Client: The target is a UspA domain-containing protein: MGSPPEEHGPIVVGVDGSESSKEALRWAVRQAELTGSAVHAVIAWEYPPLYGSIGWLDAPQELGGDMKAWAGQALDGAIREVVKAGEASRVKATVAYGTASAVLLDAARGASLLVVGSRGHGGFTGVLLGSVSQHCTQYAPCPVVVVRGTDR

The starting minibinder is: RFIVDISFPPRMPVEAEEEPDPDGRPLTARLRELAPDPRSGRKLFRVEILDPNSGIDLDIEREPDGRLAIRVRRR

Here is the predicted structure of the unmutated complex.
């Protein structure tokens, strides 16, 4: 299986550190065990909007580095919490610059599944999908699994 | 109860099936087709896992004829 996508392409899962995204990661790893697939756990980061003239004008490049580092730490923490040590080699962690929707849709090219949580970090409580998950379910080039978790 | 929703690209052939329990008991999960997404037209399915400790798994596999199969089975 050289250049073309394999029938068992990787399972891509979006992680933002929220409990919803950790449930999605947990589901994705279990699914990958069933199919023998790799898991690509992906987190997106982007610059925050500029606020206040003093605080943000002094170090915009350092702020980008801090945001990327926090994204990486959140992703590593989620993997450590969810993925057993014996399964860690199955999971590839990727930190990517961009909006979460753009990053996940790009990663889904060539994936066998795209897995997302029902809400993102700081999203609505309740039953509504977060905007990232909704966008992925409409546009992804592969099947999208939305993990809603426990309904109580 | 644990819920998973699945959205498929347009024109992808999909077959959905609950595999019967060998002992004849009903599965502790339900698979159903939802109304298609009105914006995209994509097919939607919902799986409710009533007992997450029962060992029910959701498989999405490509059949030899090119169809995707959604199977709910007990491990």
């Amino acid at each position: 299986m050289g250049s073309p996508p394999e029938e068992h392409g990787p399972i891509v899962v979006g992680v933002d550190g929220s409990e919803s995204s950790k449930e999605a990661l947990r589901w994705a790893v279990r699914q990958a065990e069933l199919t023998g697939s790799a898991v690509h756990a992906v987190i997106a980061w982007e610059y925050p909007p500029l606020y206040g003239s003093i605080g943000w004008l002094d170090a915009p490049q350092e702020l980008g580095g801090d945001m990327k580092a926090w994204a990486g730490q959140a992703l590593d923490g989620a993997i450590r919490e969810v993925v057993k040590a014996g399964e860690a080699s199955r999971v590839k962690a990727t930190v990517a610059y961009g909006t979460a929707s753009a990053v996940l849709l790009d990663a889904a090219r060539g994936a066998s599944l795209l897995v997302v949580g029902s809400r993102g970090h700081g999203g609505f409580t309740g039953v509504l999908l977060g905007s990232v998950s909704q966008h992925c379910t409409q546009y992804a080039p592969c099947p999208v699994v939305v993990v809603r978790g426990t309904d109580r | 109860r644990f819920i998973v929703d699945i959205s498929f690209p347009p024109r992808m052939p999909v077959e959905a099936e609950e595999e019967p329990d060998p002992d004849g008991r009903p599965l502790t999960a339900r698979l159903r087709e939802l109304a298609p997404d009105p914006r995209s037209g994509r097919k939607l399915f919902r799986v409710e896992i009533l007992d997450p400790n029962s060992g029910i798994d959701l498989d999405i596999e490509r059949e030899p004829d090119g169809r995707l199969a959604i199977r709910v089975r007990r491990r």

Consultant: All structures and effects on binding here are computed predictions, not measurements.

Client: What do the binder mutations R1E and I60R do in the first trial?

Consultant: Predicted affinity holds about level, so the start remains the template, the best design so far. Binder position 1 loses its backbone hydrogen bond with target D151, and position 60 stops packing against target L113. New contacts from binder I56 to target W27 and Q31 may compensate.

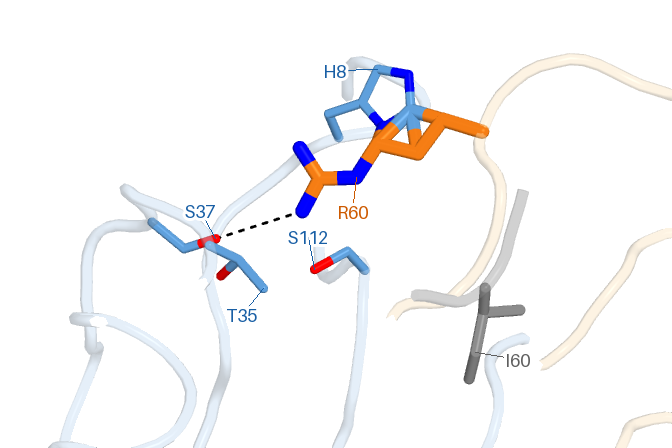
I60R near target H8, T35, S37 and S112, with the old binder overlaid on the new pose, the old side chain gray, the new orange and target residues blue. Dashes in these pictures mark polar contacts in a single prediction; the text follows the consensus of the predictions, so the two can differ.

Client: How does D59V fare?

Consultant: Predicted affinity increases greatly, and this becomes the template. Binder D59 only grazes Q31 and L34 on a target helix, whereas valine packs against L34, and the binder's I60 backbone gains a hydrogen bond to target Q31. A nonpolar side chain probably suits that leucine better than a carboxylate does.

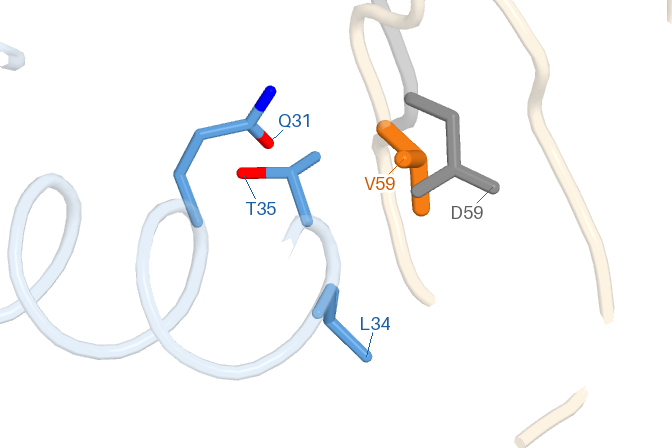
D59V beside target Q31, L34 and T35.

Client: What about S7M with P9I?

Consultant: The pair is expected to hurt badly and is dropped. Methionine keeps the backbone pairing with target V144 but loses serine's hydrogen bond to the target's T137 backbone. Binder position 9 shifts from target C142 and P143 to P141 and C142. This trial alone cannot apportion the damage.

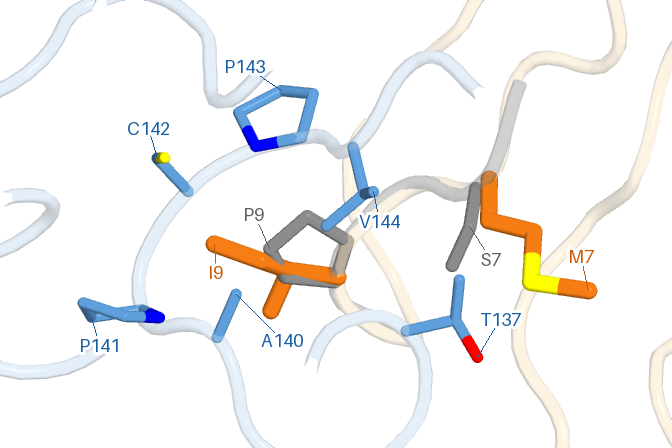
S7M and P9I with target T137 and A140 through V144.

Client: And D57M with V59F?

Consultant: Predicted affinity decreases, so the template stands. Both new side chains still meet target L34, but binder D57's salt bridge to target R30 disappears. Either that loss or phenylalanine's bulk could be responsible.

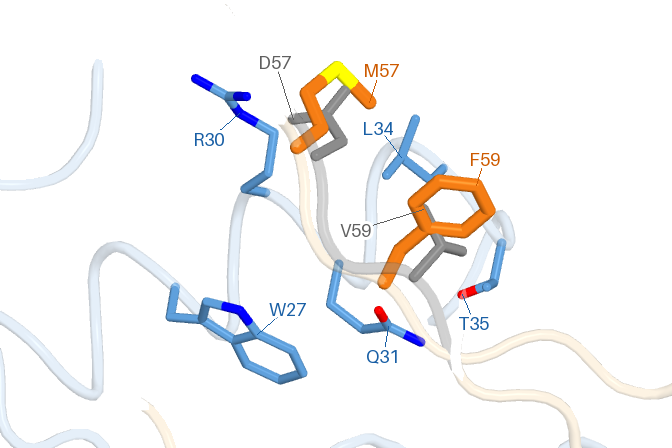
D57M and V59F near target R30, Q31 and L34.

Client: What happens with R1P and I60P?

Consultant: Together they are expected to hurt, and the template is unchanged. Binder P1 gains a backbone hydrogen bond with target D151, but position 60 loses its backbone bond to target Q31 and its packing against L113. Binder V59 also leaves target L34. Proline often distorts strands, which may be the trouble at 60.

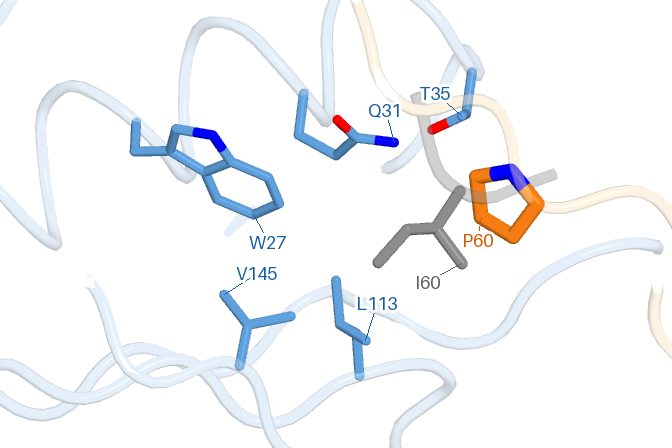
I60P among target W27, Q31, T35, L113 and V145.

Client: What does S7M do alone?

Consultant: It decreases predicted affinity and is set aside. The hydrogen bond to the target's T137 backbone again vanishes, and binder R42 stops packing against target T137 and Q138. Serine's small hydroxyl appears to fit here. The loss is milder than with P9I included, suggesting that P9I adds its own cost.

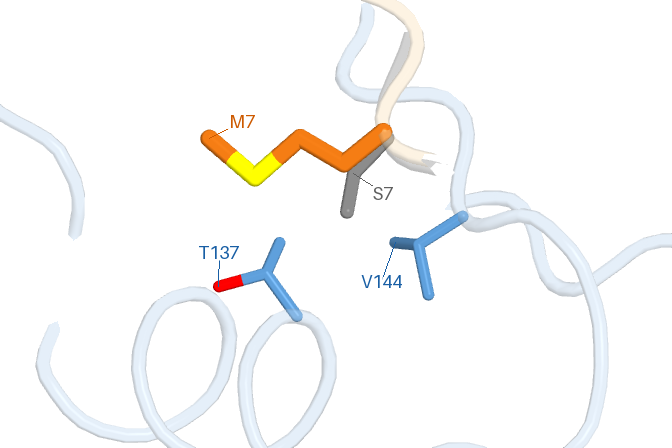
S7M beside target T137 and V144.

Client: How about S40T?

Consultant: Predicted affinity is essentially unchanged, so serine stays. Threonine's extra methyl group lets this binder loop rest against target Q138, which serine only brushes, but the contact brings no evident benefit.

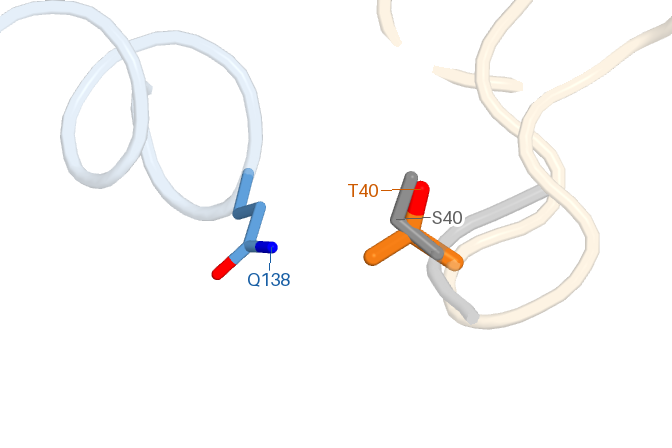
S40T beside target Q138.

Client: And I3V?

Consultant: It is expected neither to help nor to hurt, and is not kept. Valine loses contact with target R152 but preserves the packing against R148 and the backbone hydrogen bonds with R148 and G149. Strand pairing seems to matter more here than side-chain length.

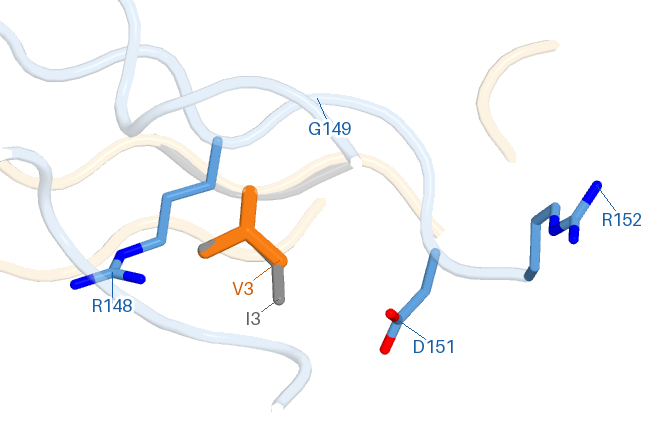
I3V with target R148, G149, D151 and R152.

Client: What comes of D5F with E61T?

Consultant: Predicted affinity decreases, and neither is carried forward. Phenylalanine retains the backbone bond with target V146 but gives up aspartate's salt bridge and packing with target R148. Binder position 61 loses only a glancing contact with target T35. The missing charge pair is the likelier cause, though it is not isolated.

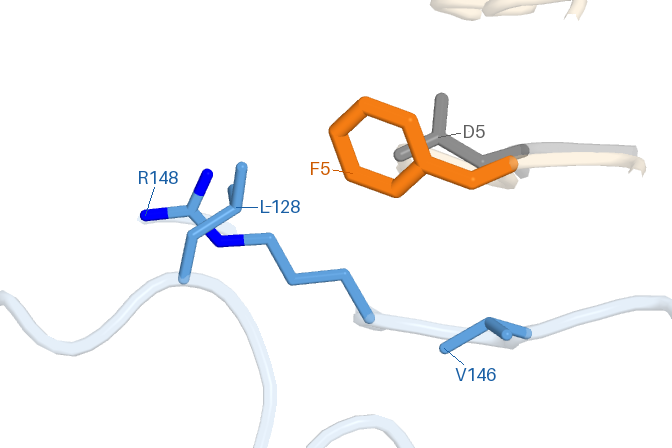
D5F near target L128, V146 and R148.

Client: What about I6V with I60Q?

Consultant: Predicted affinity decreases sharply, leaving the template in place. Binder V6 gains packing against target V145. Glutamine at 60 bonds to the target's S112 backbone, replacing isoleucine's contacts with L113 and Q31, and the salt bridge from binder D57 to target R30 breaks. The polar side chain may draw this strand away from the target helix, although both mutations could contribute.

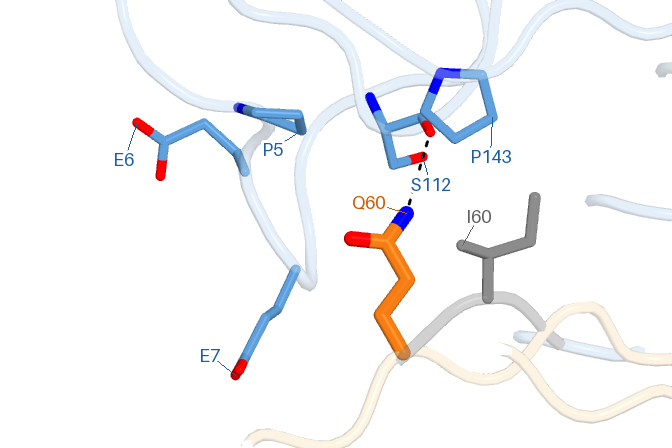
I60Q near target E6, E7, S112 and P143, with the old binder overlaid on the new pose.

Client: How do F2Q and R75E fare?

Consultant: They are expected to make little difference, and are not adopted. Glutamine loses phenylalanine's packing against target V147 and G149. At binder position 75, glutamate removes both a contact and a like-charge approach to target R30. Relieved repulsion might offset lost packing, or both effects may be small.

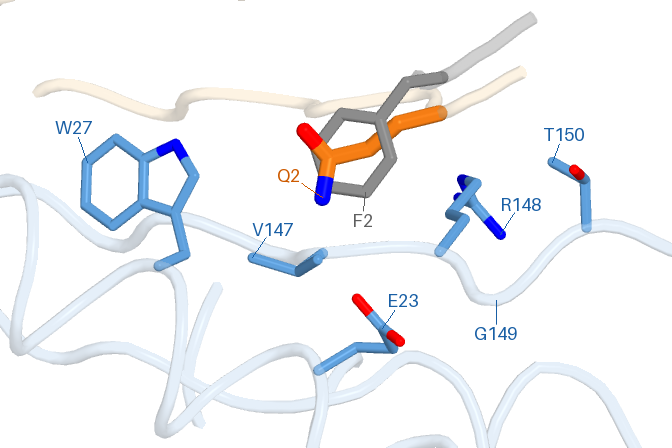
F2Q among target E23, W27, V147 and G149.

Client: And R1P with L58I?

Consultant: This pair is expected to help, and joins D59V in the template. Binder position 1 only skims the target's tail before and after, while position 58 packs against target W27 either way. Binder I6 gains contact with target V145. Isoleucine's branched side chain may steady its strand, but the contacts offer no clear explanation or way to divide the credit.

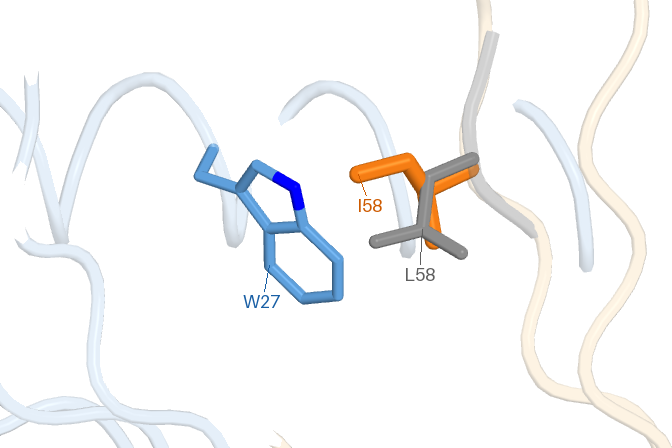
L58I beside target W27.

Client: What does I6V do alone on this template?

Consultant: Predicted affinity hardly moves, so isoleucine stays. Both side chains pack against target V145. That tolerance points toward I60Q as the source of the earlier large loss, though the templates differ.

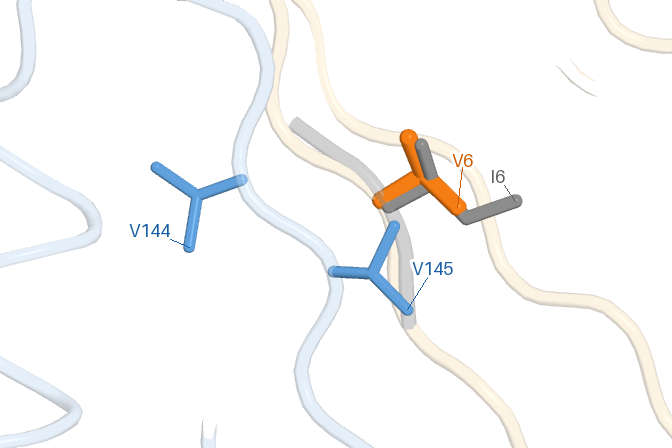
I6V with target V144 and V145.

Client: And S40T on this template?

Consultant: Again the expected effect is neutral, and it is left out. Serine now already sits against target Q138, so threonine has little to add.

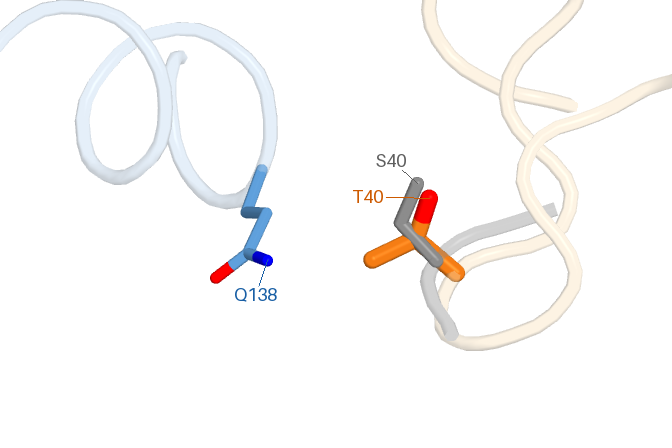
S40T next to target Q138.

Client: What about its neighbor, R39H?

Consultant: Predicted affinity stays about the same, and the template is retained. Arginine lightly touches target Q138, and histidine lightly touches Q138 and Y139, consistent with a peripheral loop position.

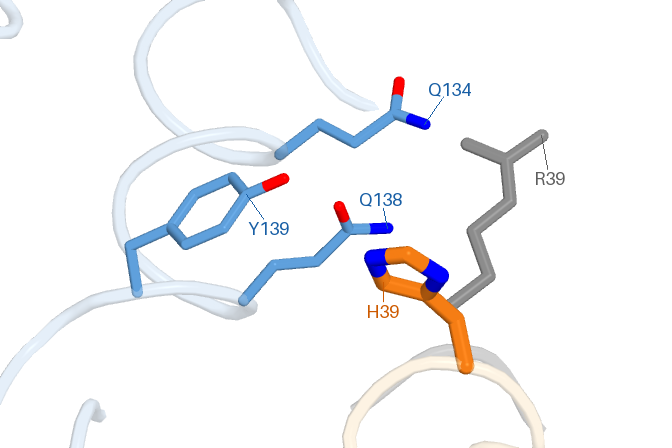
R39H near target Q134, Q138 and Y139.

Client: What happens with F8V and T28D?

Consultant: Predicted affinity increases, and both enter the template. Valine gives up phenylalanine's packing against target P143, and binder loop position 28 has no stable target contact in either form. Elsewhere, binder F2 gains contact with target E23, and binder E61 with target T35. The benefit may be indirect, through the binder's fold or seating, and cannot be assigned to either mutation.

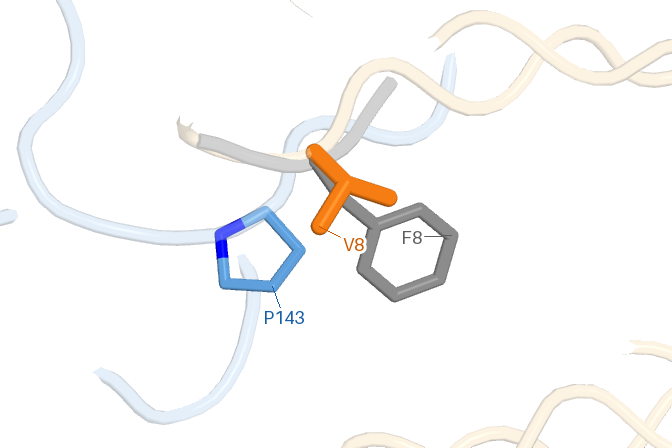
F8V near target P143.

Client: Which design is best overall?

Consultant: The one carrying R1P, F8V, T28D, L58I and D59V. Its predicted affinity is far above the start's, and its interface is modelled with confidence.

Its sequence is: PFIVDISVPPRMPVEAEEEPDPDGRPLDARLRELAPDPRSGRKLFRVEILDPNSGIDIVIEREPDGRLAIRVRRR

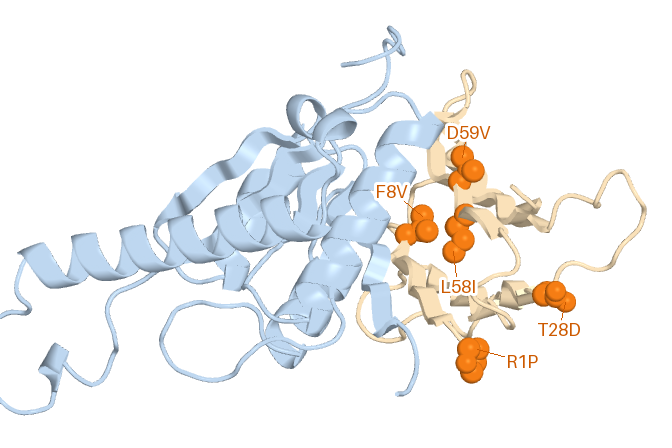
The final complex, with the target pale blue, the binder pale orange and side chains that differ from the start as orange spheres.

Client: What does this target want from a binder?

Consultant: The predictions favor a binder strand whose positions 3, 5 and 7 pair with the target's backbone along V144 to G149. They favor serine at 7, bonding to target T137, and probably aspartate at 5, facing target R148, and proline at 9, against target C142 and P143. Binder R42 also bonds to the target's backbone nearby, though no trial varies it.

Along the target helix, they favor nonpolar binder residues at 58 to 60, with isoleucines at 58 and 60 against target W27, and probably an acid at 57 for target R30. Valine in place of aspartate at 59 is the clearest single gain, although its packing against target L34 does not persist in the final model.

They disfavor methionine at binder position 7, especially with P9I, and the combinations that remove either salt bridge or put proline or glutamine at 60, although arginine there is tolerated in the starting design alongside R1E. The swaps tried singly at binder positions 3, 6, 39 and 40 are expected to matter little.